User: The target is a bacterial DUF2288 domain-containing protein: MAEHPSSIYAKLNLDSGKLTWQEMQPHFARGAIVRVAPGLDLIEVATVMAADETRTLSRWLRDGQVGRATATEARDWHERDPLFWAVVVAPWVLVQEIPSSTEMNDPSRSSPPR

The starting binder is a nanobody: QVQLVESGGGLVQPGGSLRLSCAASGFIFWFHGMIWVRQAPGKGPEWIAYINFDGSTIRDDSTKGRFTISRDNAKNTLYLQMTSLKPEDTALYYCARLGFLGGDPAYRGPGTQVTVSS

A model of the two together, with the target as the first chain:
Amino acid sequence: MAEHPSSIYAKLNLDSGKLTWQEMQPHFARGAIVRVAPGLDLIEVATVMAADETRTLSRWLRDGQVGRATATEARDWHERDPLFWAVVVAPWVLVQEIPSSTEMNDPSRSSPPR
Amino acid sequence: QVQLVESGGGLVQPGGSLRLSCAASGFIFWFHGMIWVRQAPGKGPEWIAYINFDGSTIRDDSTKGRFTISRDNAKNTLYLQMTSLKPEDTALYYCARLGFLGGDPAYRGPGTQVTVSS
Repeated sequence: MAEHPSSIYAKLNLDSGKLTWQEMQPHFARGAIVRVAPGLDLIEVATVMAADETRTLSRWLRDGQVGRATATEARDWHERDPLFWAVVVAPWVLVQEIPSSTEMNDPSRSSPPR
Repeated sequence: QVQLVESGGGLVQPGGSLRLSCAASGFIFWFHGMIWVRQAPGKGPEWIAYINFDGSTIRDDSTKGRFTISRDNAKNTLYLQMTSLKPEDTALYYCARLGFLGGDPAYRGPGTQVTVSS
């Protein structure tokens, strides 16, 4: 029986967490890191993937808003050592960089910023 | 929309070889894992081989290494190389695109018939 999309979103949100670049490195080495653009909701992207919503996912991939992390990005991350919000949608690890200059707690949320 | 179209099937004698192709369109091919499945008349579907986004593969032991899955992401094409074919390999062979987080594939092609007979 197919799960409701809002239920999938809630489960993925609970499974999200913070990673350092060092923790991401093994996943990058096997090519499994998917970078999510700052303007997207990381958990919504994960939800769209889990629901196999092909049209939306294909658009994000084509536009570059979602894409496999590149060697250039990895070098930048290695030098800056930022934190990431991350969620696993196997075989991929979806990540979104947390801005380092300002960090705001959202009282209505304990998950990645939108 | 999502389309998968198989080709390369046909009649072949025991011991022969065939290469099956699966042309994919309507989605970003490299982002998805792919699988070959066969179904003989009166039997349930039997997965044969899986290939991940990075080209790594898992094969079912039932083929004893006679079948090799591969993909060409530049051509949006999945392949199954079959060798040392036996009459029990007679089946409809189809490709399918896997979803994420496991589960049964949502998209599959119509298949190509492979018949191994003298």

How does it sit on the target?

Expert: All structures and effects on binding here are computed predictions, not measurements. Numbering runs sequentially along each chain, not by an antibody scheme.

The binder surrounds target Trp92 with aromatic rings: Trp30 and Phe31 from CDR1, Phe53 from CDR2 and Phe100 from CDR3. Phe31 and Phe100 also reach the target's helical Met49 and Leu57, while binder Arg97 forms a salt bridge with target Asp52.

User: What does the first step, W30E+F100L, do?

Expert: The variant is predicted to bind far worse. Trp30 lay against target Arg68 and Trp92, and Phe100 against target Met49, Leu57, Val89 and Trp92. With both rings gone, the binder has no reliable placement, and either swap could be responsible.

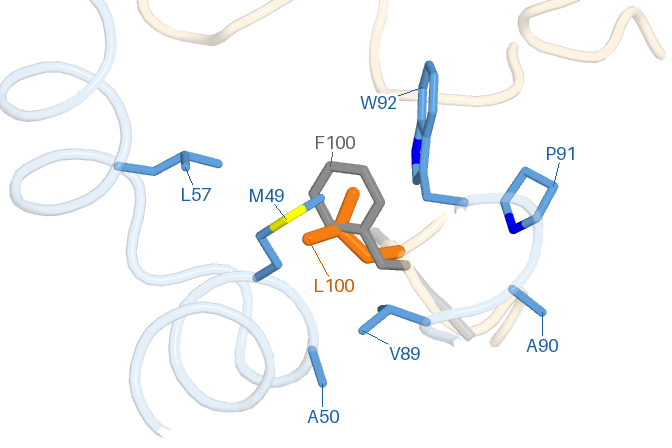
F100L is shown with the old side chain gray, the new one orange and target residues, including Met49 and Trp92, blue. These views use one predicted model apiece and draw its polar contacts as dashes; a bond that most other predictions lack is treated as absent in the text.

User: And F100L alone?

Expert: It also comes out far behind the start in the prediction, with no trustworthy pose. Leucine is still hydrophobic, so the target patch around Met49 and Trp92 probably needs the reach and flat face of phenylalanine.

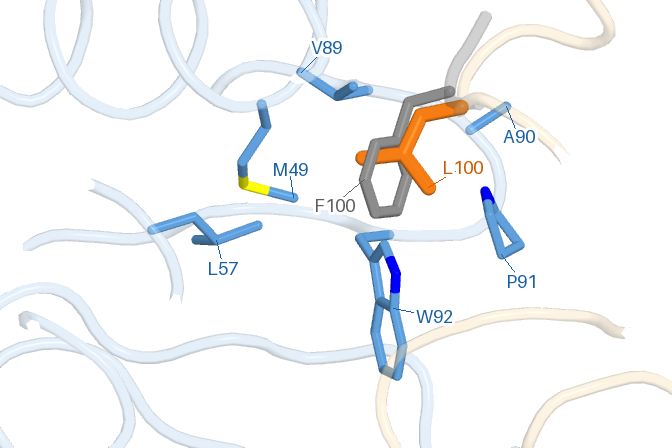
F100L is shown among target Met49, Leu57, Val89 and Trp92.

User: What about D54T+R97D?

Expert: That is a large predicted loss. Binder Asp54 in CDR2 only grazed target Arg30, whereas Arg97 paired with target Asp52 and hydrogen-bonded to target Thr54. An acid facing Asp52 plausibly repels it, but the new pose is uncertain and neither swap is isolated.

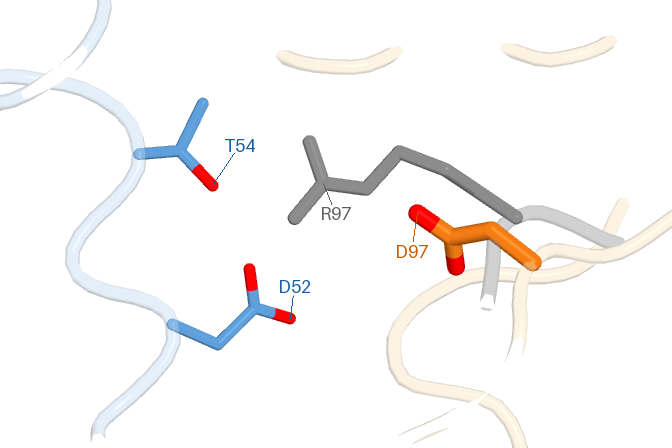
R97D is overlaid on the earlier pose beside target Asp52 and Thr54.

User: How does F27N+F31Y in CDR1 fare?

Expert: Predicted binding is greatly reduced, and no dependable pose emerges. Phe27 merely brushed target Thr54 and Ser58, but Phe31 nestled among target Val34, Met49, Leu57, Leu61 and Trp92. Tyrosine's hydroxyl may be costly to bury there, though losing Phe27 could also unsettle the loop.

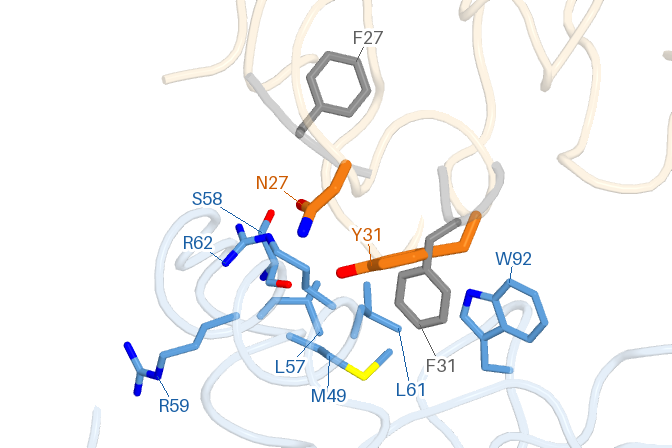
F27N+F31Y is overlaid on the earlier pose near target Met49, Leu57, Ser58 and Trp92.

User: What happens with G99K in CDR3?

Expert: It is predicted to bind better and becomes the running best. Like the glycine, Lys99 only skims target Asp52, while Phe100 loses target Leu57 and Leu101 loses target Val89. These contacts don't explain the gain, though a positive charge near Asp52 may help.

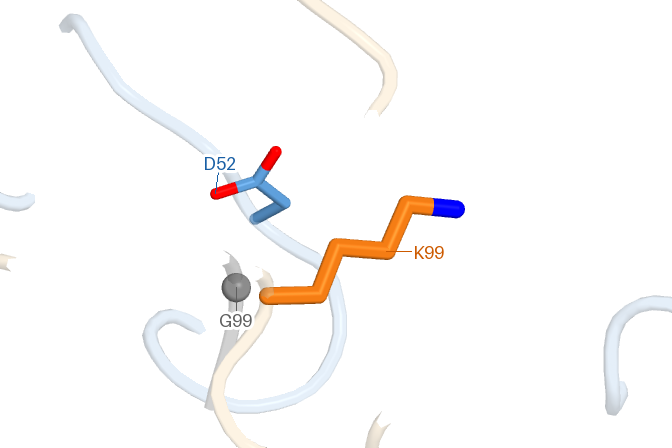
G99K is shown beside target Asp52.

User: With Lys99 in place, what does F100L do?

Expert: The modelled interaction gets much weaker. Phe100 was resting on target Met49, Val89 and Trp92, and leucine again leaves the placement unresolved. Lys99 apparently cannot make up for the ring.

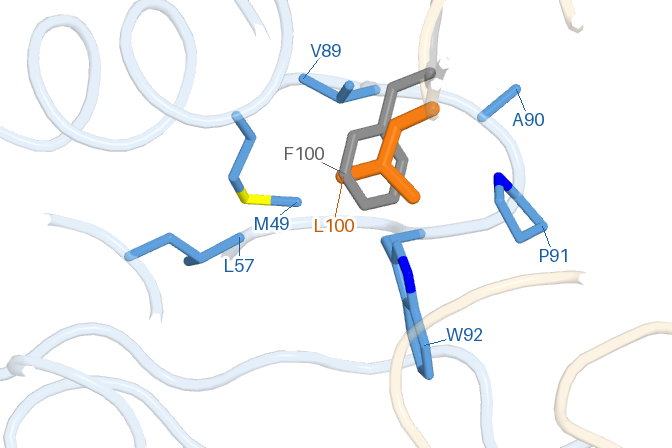
F100L is shown with target Met49, Val89 and Trp92.

User: And W30D+F100L?

Expert: This falls far behind in the prediction, with no settled pose. Aspartate is unlikely to cover target Leu61, Arg68 and Trp92 as Trp30 did. However, F100L alone is already a large predicted loss, so this step says little about position 30.

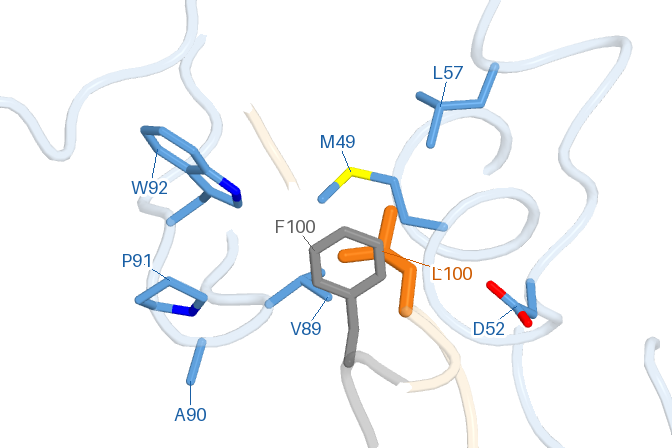
F100L is overlaid on the earlier pose near target Met49, Val89 and Trp92.

User: What about F31I+F100V?

Expert: It is predicted to bind far worse. Both rings touched target Met49 and Trp92, and the variant cannot be placed reliably. Smaller, branched side chains probably fill that space poorly despite being hydrophobic.

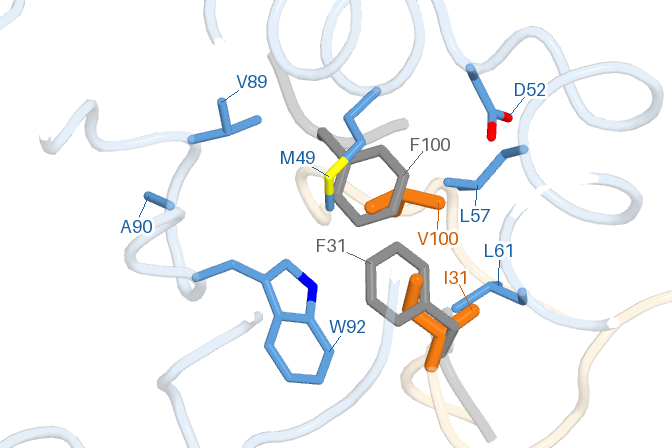
F31I+F100V is shown among target Met49, Leu57, Leu61 and Trp92.

User: How does G55N+L101G do?

Expert: Predicted binding is improved, and both swaps join Lys99 in the running best. In CDR3, Leu101 leaned on target Ala50; Gly101 instead makes a backbone-to-backbone hydrogen bond with target Ala90, and Phe100 regains target Leu57. Glycine may let the loop settle closer. Position 55 in CDR2 has no lasting contact before or after, but an indirect contribution is possible.

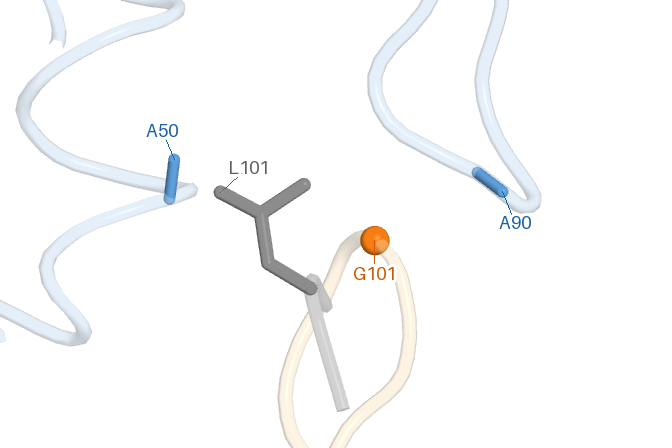
L101G is shown with target Ala50 and Ala90.

User: What does N52D in CDR2 do?

Expert: It comes out behind in the prediction. Binder residue 52 lies against target Pro91 either way, so the contacts offer no explanation. A charge may be less welcome than a neutral amide beside that nonpolar ring.

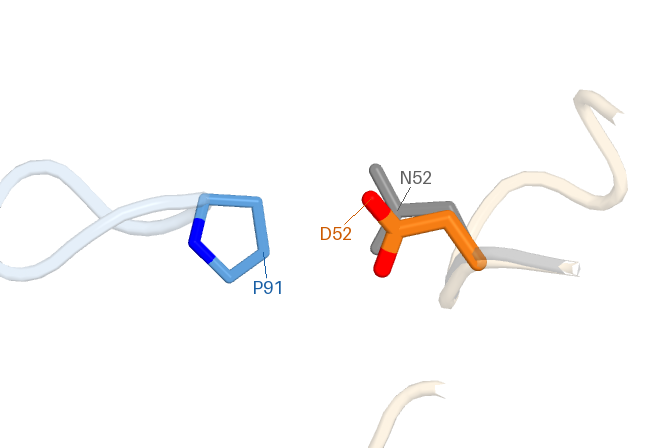
N52D is shown beside target Pro91.

User: And F31P+Y107Q?

Expert: The result is a large predicted loss. Pro31 keeps the packing and backbone hydrogen bond with target Trp92 but gives up target Val34, Met49, Leu57 and Leu61. In CDR3, Gln107 loses tyrosine's faint contact with target Asp52 and Thr54, and binder Val2 and Arg97 also let go of Thr54.

Ile28 gains a backbone hydrogen bond to target Ser58 and Lys99 settles against target Asp52, but that seems too little to offset the vacated hydrophobic pocket and other losses.

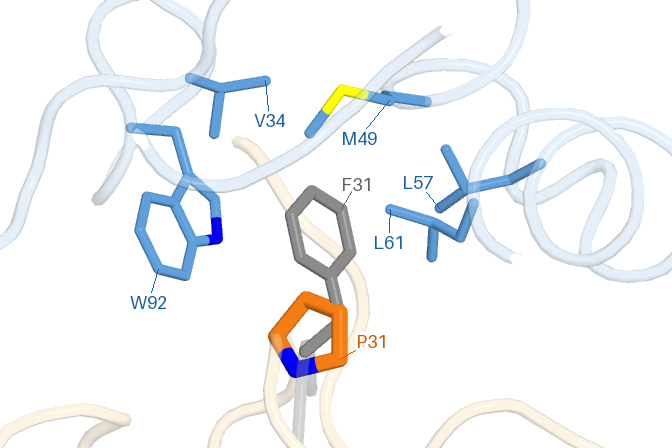
F31P is shown among target Val34, Met49, Leu57, Leu61 and Trp92.

User: What about I28V in CDR1?

Expert: Predicted binding is essentially unchanged, so the running best keeps Ile28. Valine touches the same target helix residues, Ser58 and Leu61, suggesting that isoleucine's extra carbon adds little.

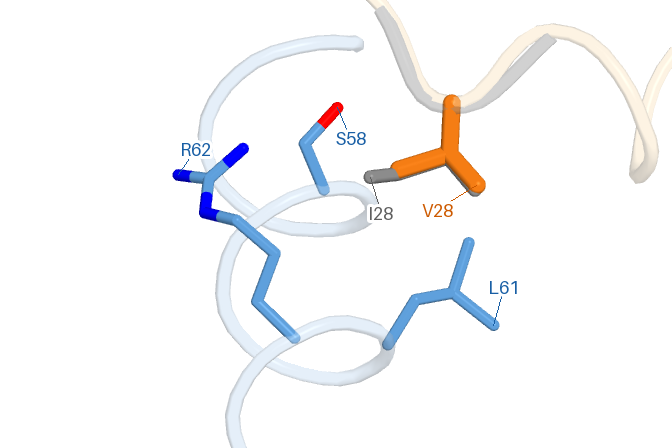
I28V is shown near target Ser58, Leu61 and Arg62.

User: How does H32Y+P105I fare?

Expert: The modelled interaction gets stronger, and both swaps enter the running best. In CDR1, His32 only grazed target Leu57, while the larger Tyr32 also lightly reaches target Asp52 and Thr54. Lys99 now rests against that Asp52. Position 105 in CDR3 makes no steady contact with either side chain. A snugger fit around target Asp52 is plausible, but neither swap can take sole credit.

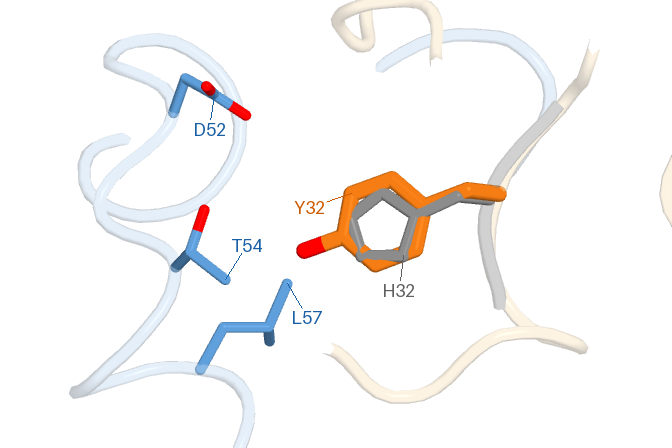
H32Y is shown with target Asp52, Thr54 and Leu57.

User: What happens with F100M+G101F?

Expert: Predicted binding is sharply reduced. Met100 retains target Met49 and Trp92 but loses Leu57 and Val89. Phe101 touches target Ala50, and the hydrogen bond to target Ala90 disappears. A ring one position along seems no substitute for the packing and backbone pairing given up.

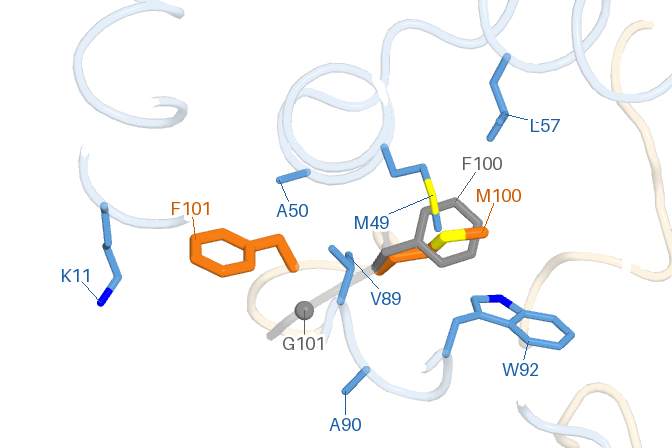
F100M+G101F is shown among target Met49, Ala50, Ala90 and Trp92.

User: And G26P+W30L in CDR1?

Expert: It is predicted to bind far worse, with no credible pose. Gly26 scarcely met target Thr54, while Trp30 covered target Arg68 and Trp92. Proline could distort the loop, leucine could be too small, or both.

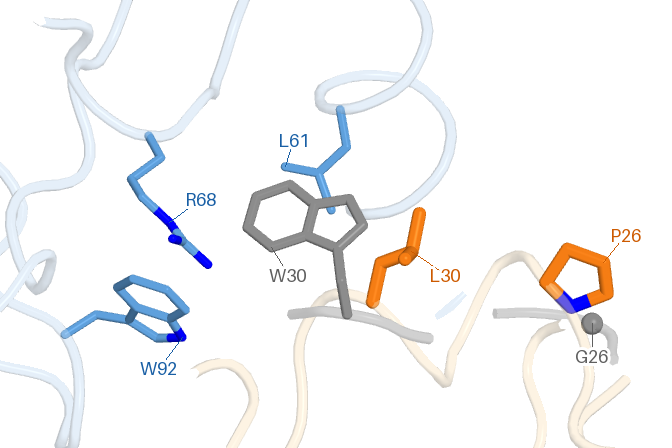
G26P+W30L is overlaid on the earlier pose near target Leu61, Arg68 and Trp92.

User: What does W30A do by itself?

Expert: It brings a large predicted loss and leaves the placement uncertain. This step isolates Trp30, whose broad indole probably gives target Arg68 and Trp92 a surface that a methyl group cannot supply.

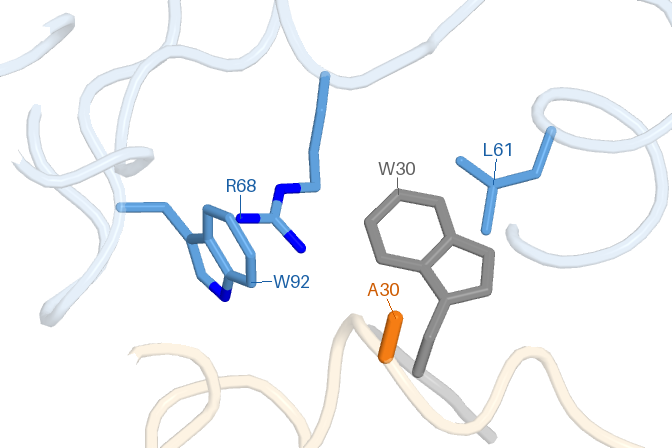
W30A is shown with target Leu61, Arg68 and Trp92.

User: What about F31W?

Expert: It comes out far behind in the prediction. Trp31 keeps target Val34, Leu61 and Trp92, including the backbone hydrogen bond, but loses target Met49 and Leu57. The larger ring probably cannot seat itself as phenylalanine does.

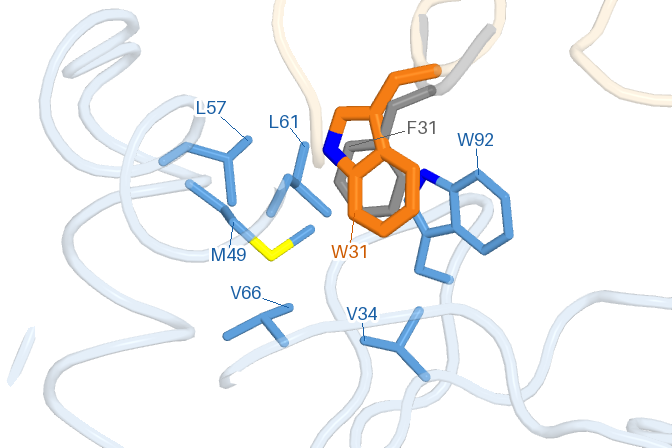
F31W is shown among target Val34, Met49, Leu57, Leu61 and Trp92.

User: How does D54N+G101L do?

Expert: The modelled interaction gets weaker. Binder Asn54 hydrogen-bonds to the backbone of target Arg30, which aspartate only brushed. Trp30 adds target Leu61, and Phe100 adds target Pro91. Yet Leu101 trades the hydrogen bond with target Ala90 for contact with target Ala50, which may outweigh those additions.

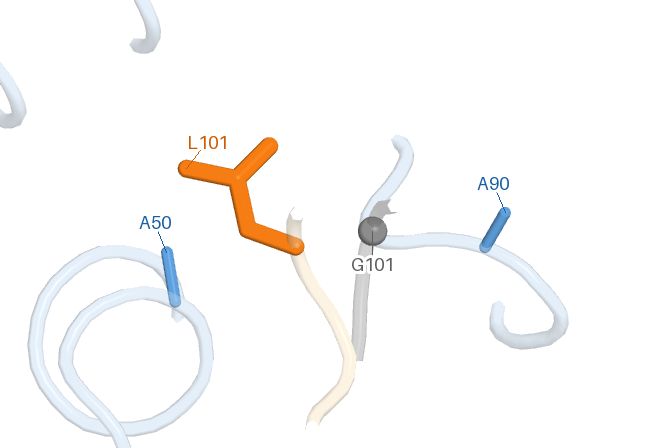
G101L is shown with target Ala50 and Ala90.

User: And K99G+G101L?

Expert: Restoring these starting residues is a predicted loss. Gly99 gives up lysine's contact with target Asp52, and Leu101 touches target Ala50 and Val89 instead of bonding to Ala90. Phe100 loses target Leu57, although Trp30 gains target Leu61. This fits a preference for Lys99 and Gly101 without separating their contributions.

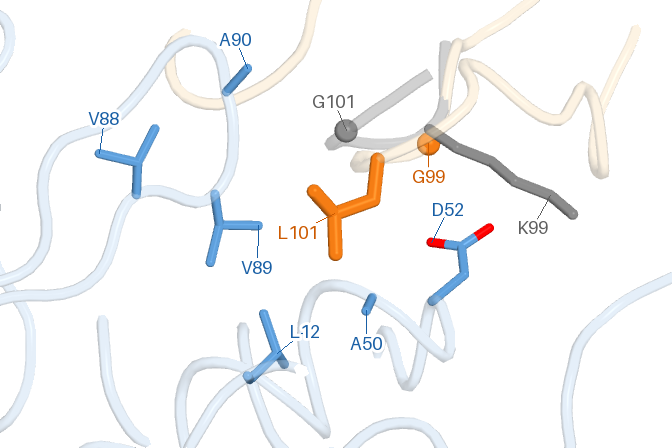
K99G+G101L is shown near target Ala50, Asp52, Val89 and Ala90.

User: Which design is best overall?

Expert: The one carrying H32Y+G55N+G99K+L101G+P105I, which has a confidently modelled interface and is predicted to bind far better than the start: QVQLVESGGGLVQPGGSLRLSCAASGFIFWFYGMIWVRQAPGKGPEWIAYINFDNSTIRDDSTKGRFTISRDNAKNTLYLQMTSLKPEDTALYYCARLKFGGGDIAYRGPGTQVTVSS

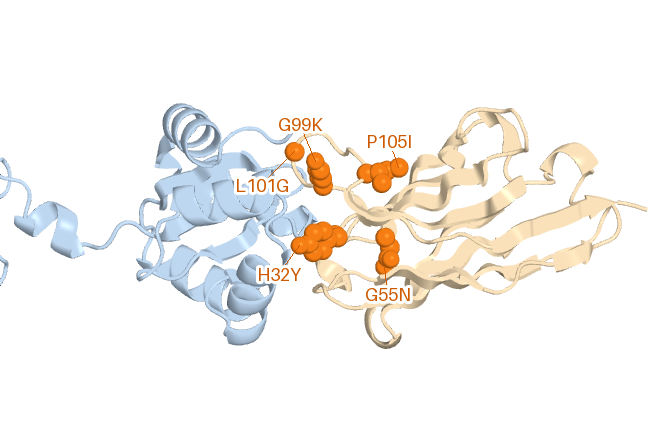
The whole final complex shows the target in pale blue and the binder in pale orange, with side chains that differ from the start as orange spheres.

User: What does this target want from a binder?

Expert: The predictions favor particular aromatic shapes around target Trp92: tryptophan at binder position 30 against target Arg68, and phenylalanines at 31 and 100 against target Met49 and Leu57. Binder Phe53 completes the cluster, though no step varies it.

Near target Asp52, they favor positive side chains, namely Lys99 and probably Arg97. Glycine at binder position 101 appears to permit backbone pairing with target Ala90, and position 28 accepts isoleucine or valine. Tyr32, Asn55 and Ile105 are supported only as parts of paired swaps.

The predictions argue against shrinking Trp30, replacing Phe31 or Phe100 even with other hydrophobic residues, adding bulk at 101, or putting an acid at binder position 52 and probably 97.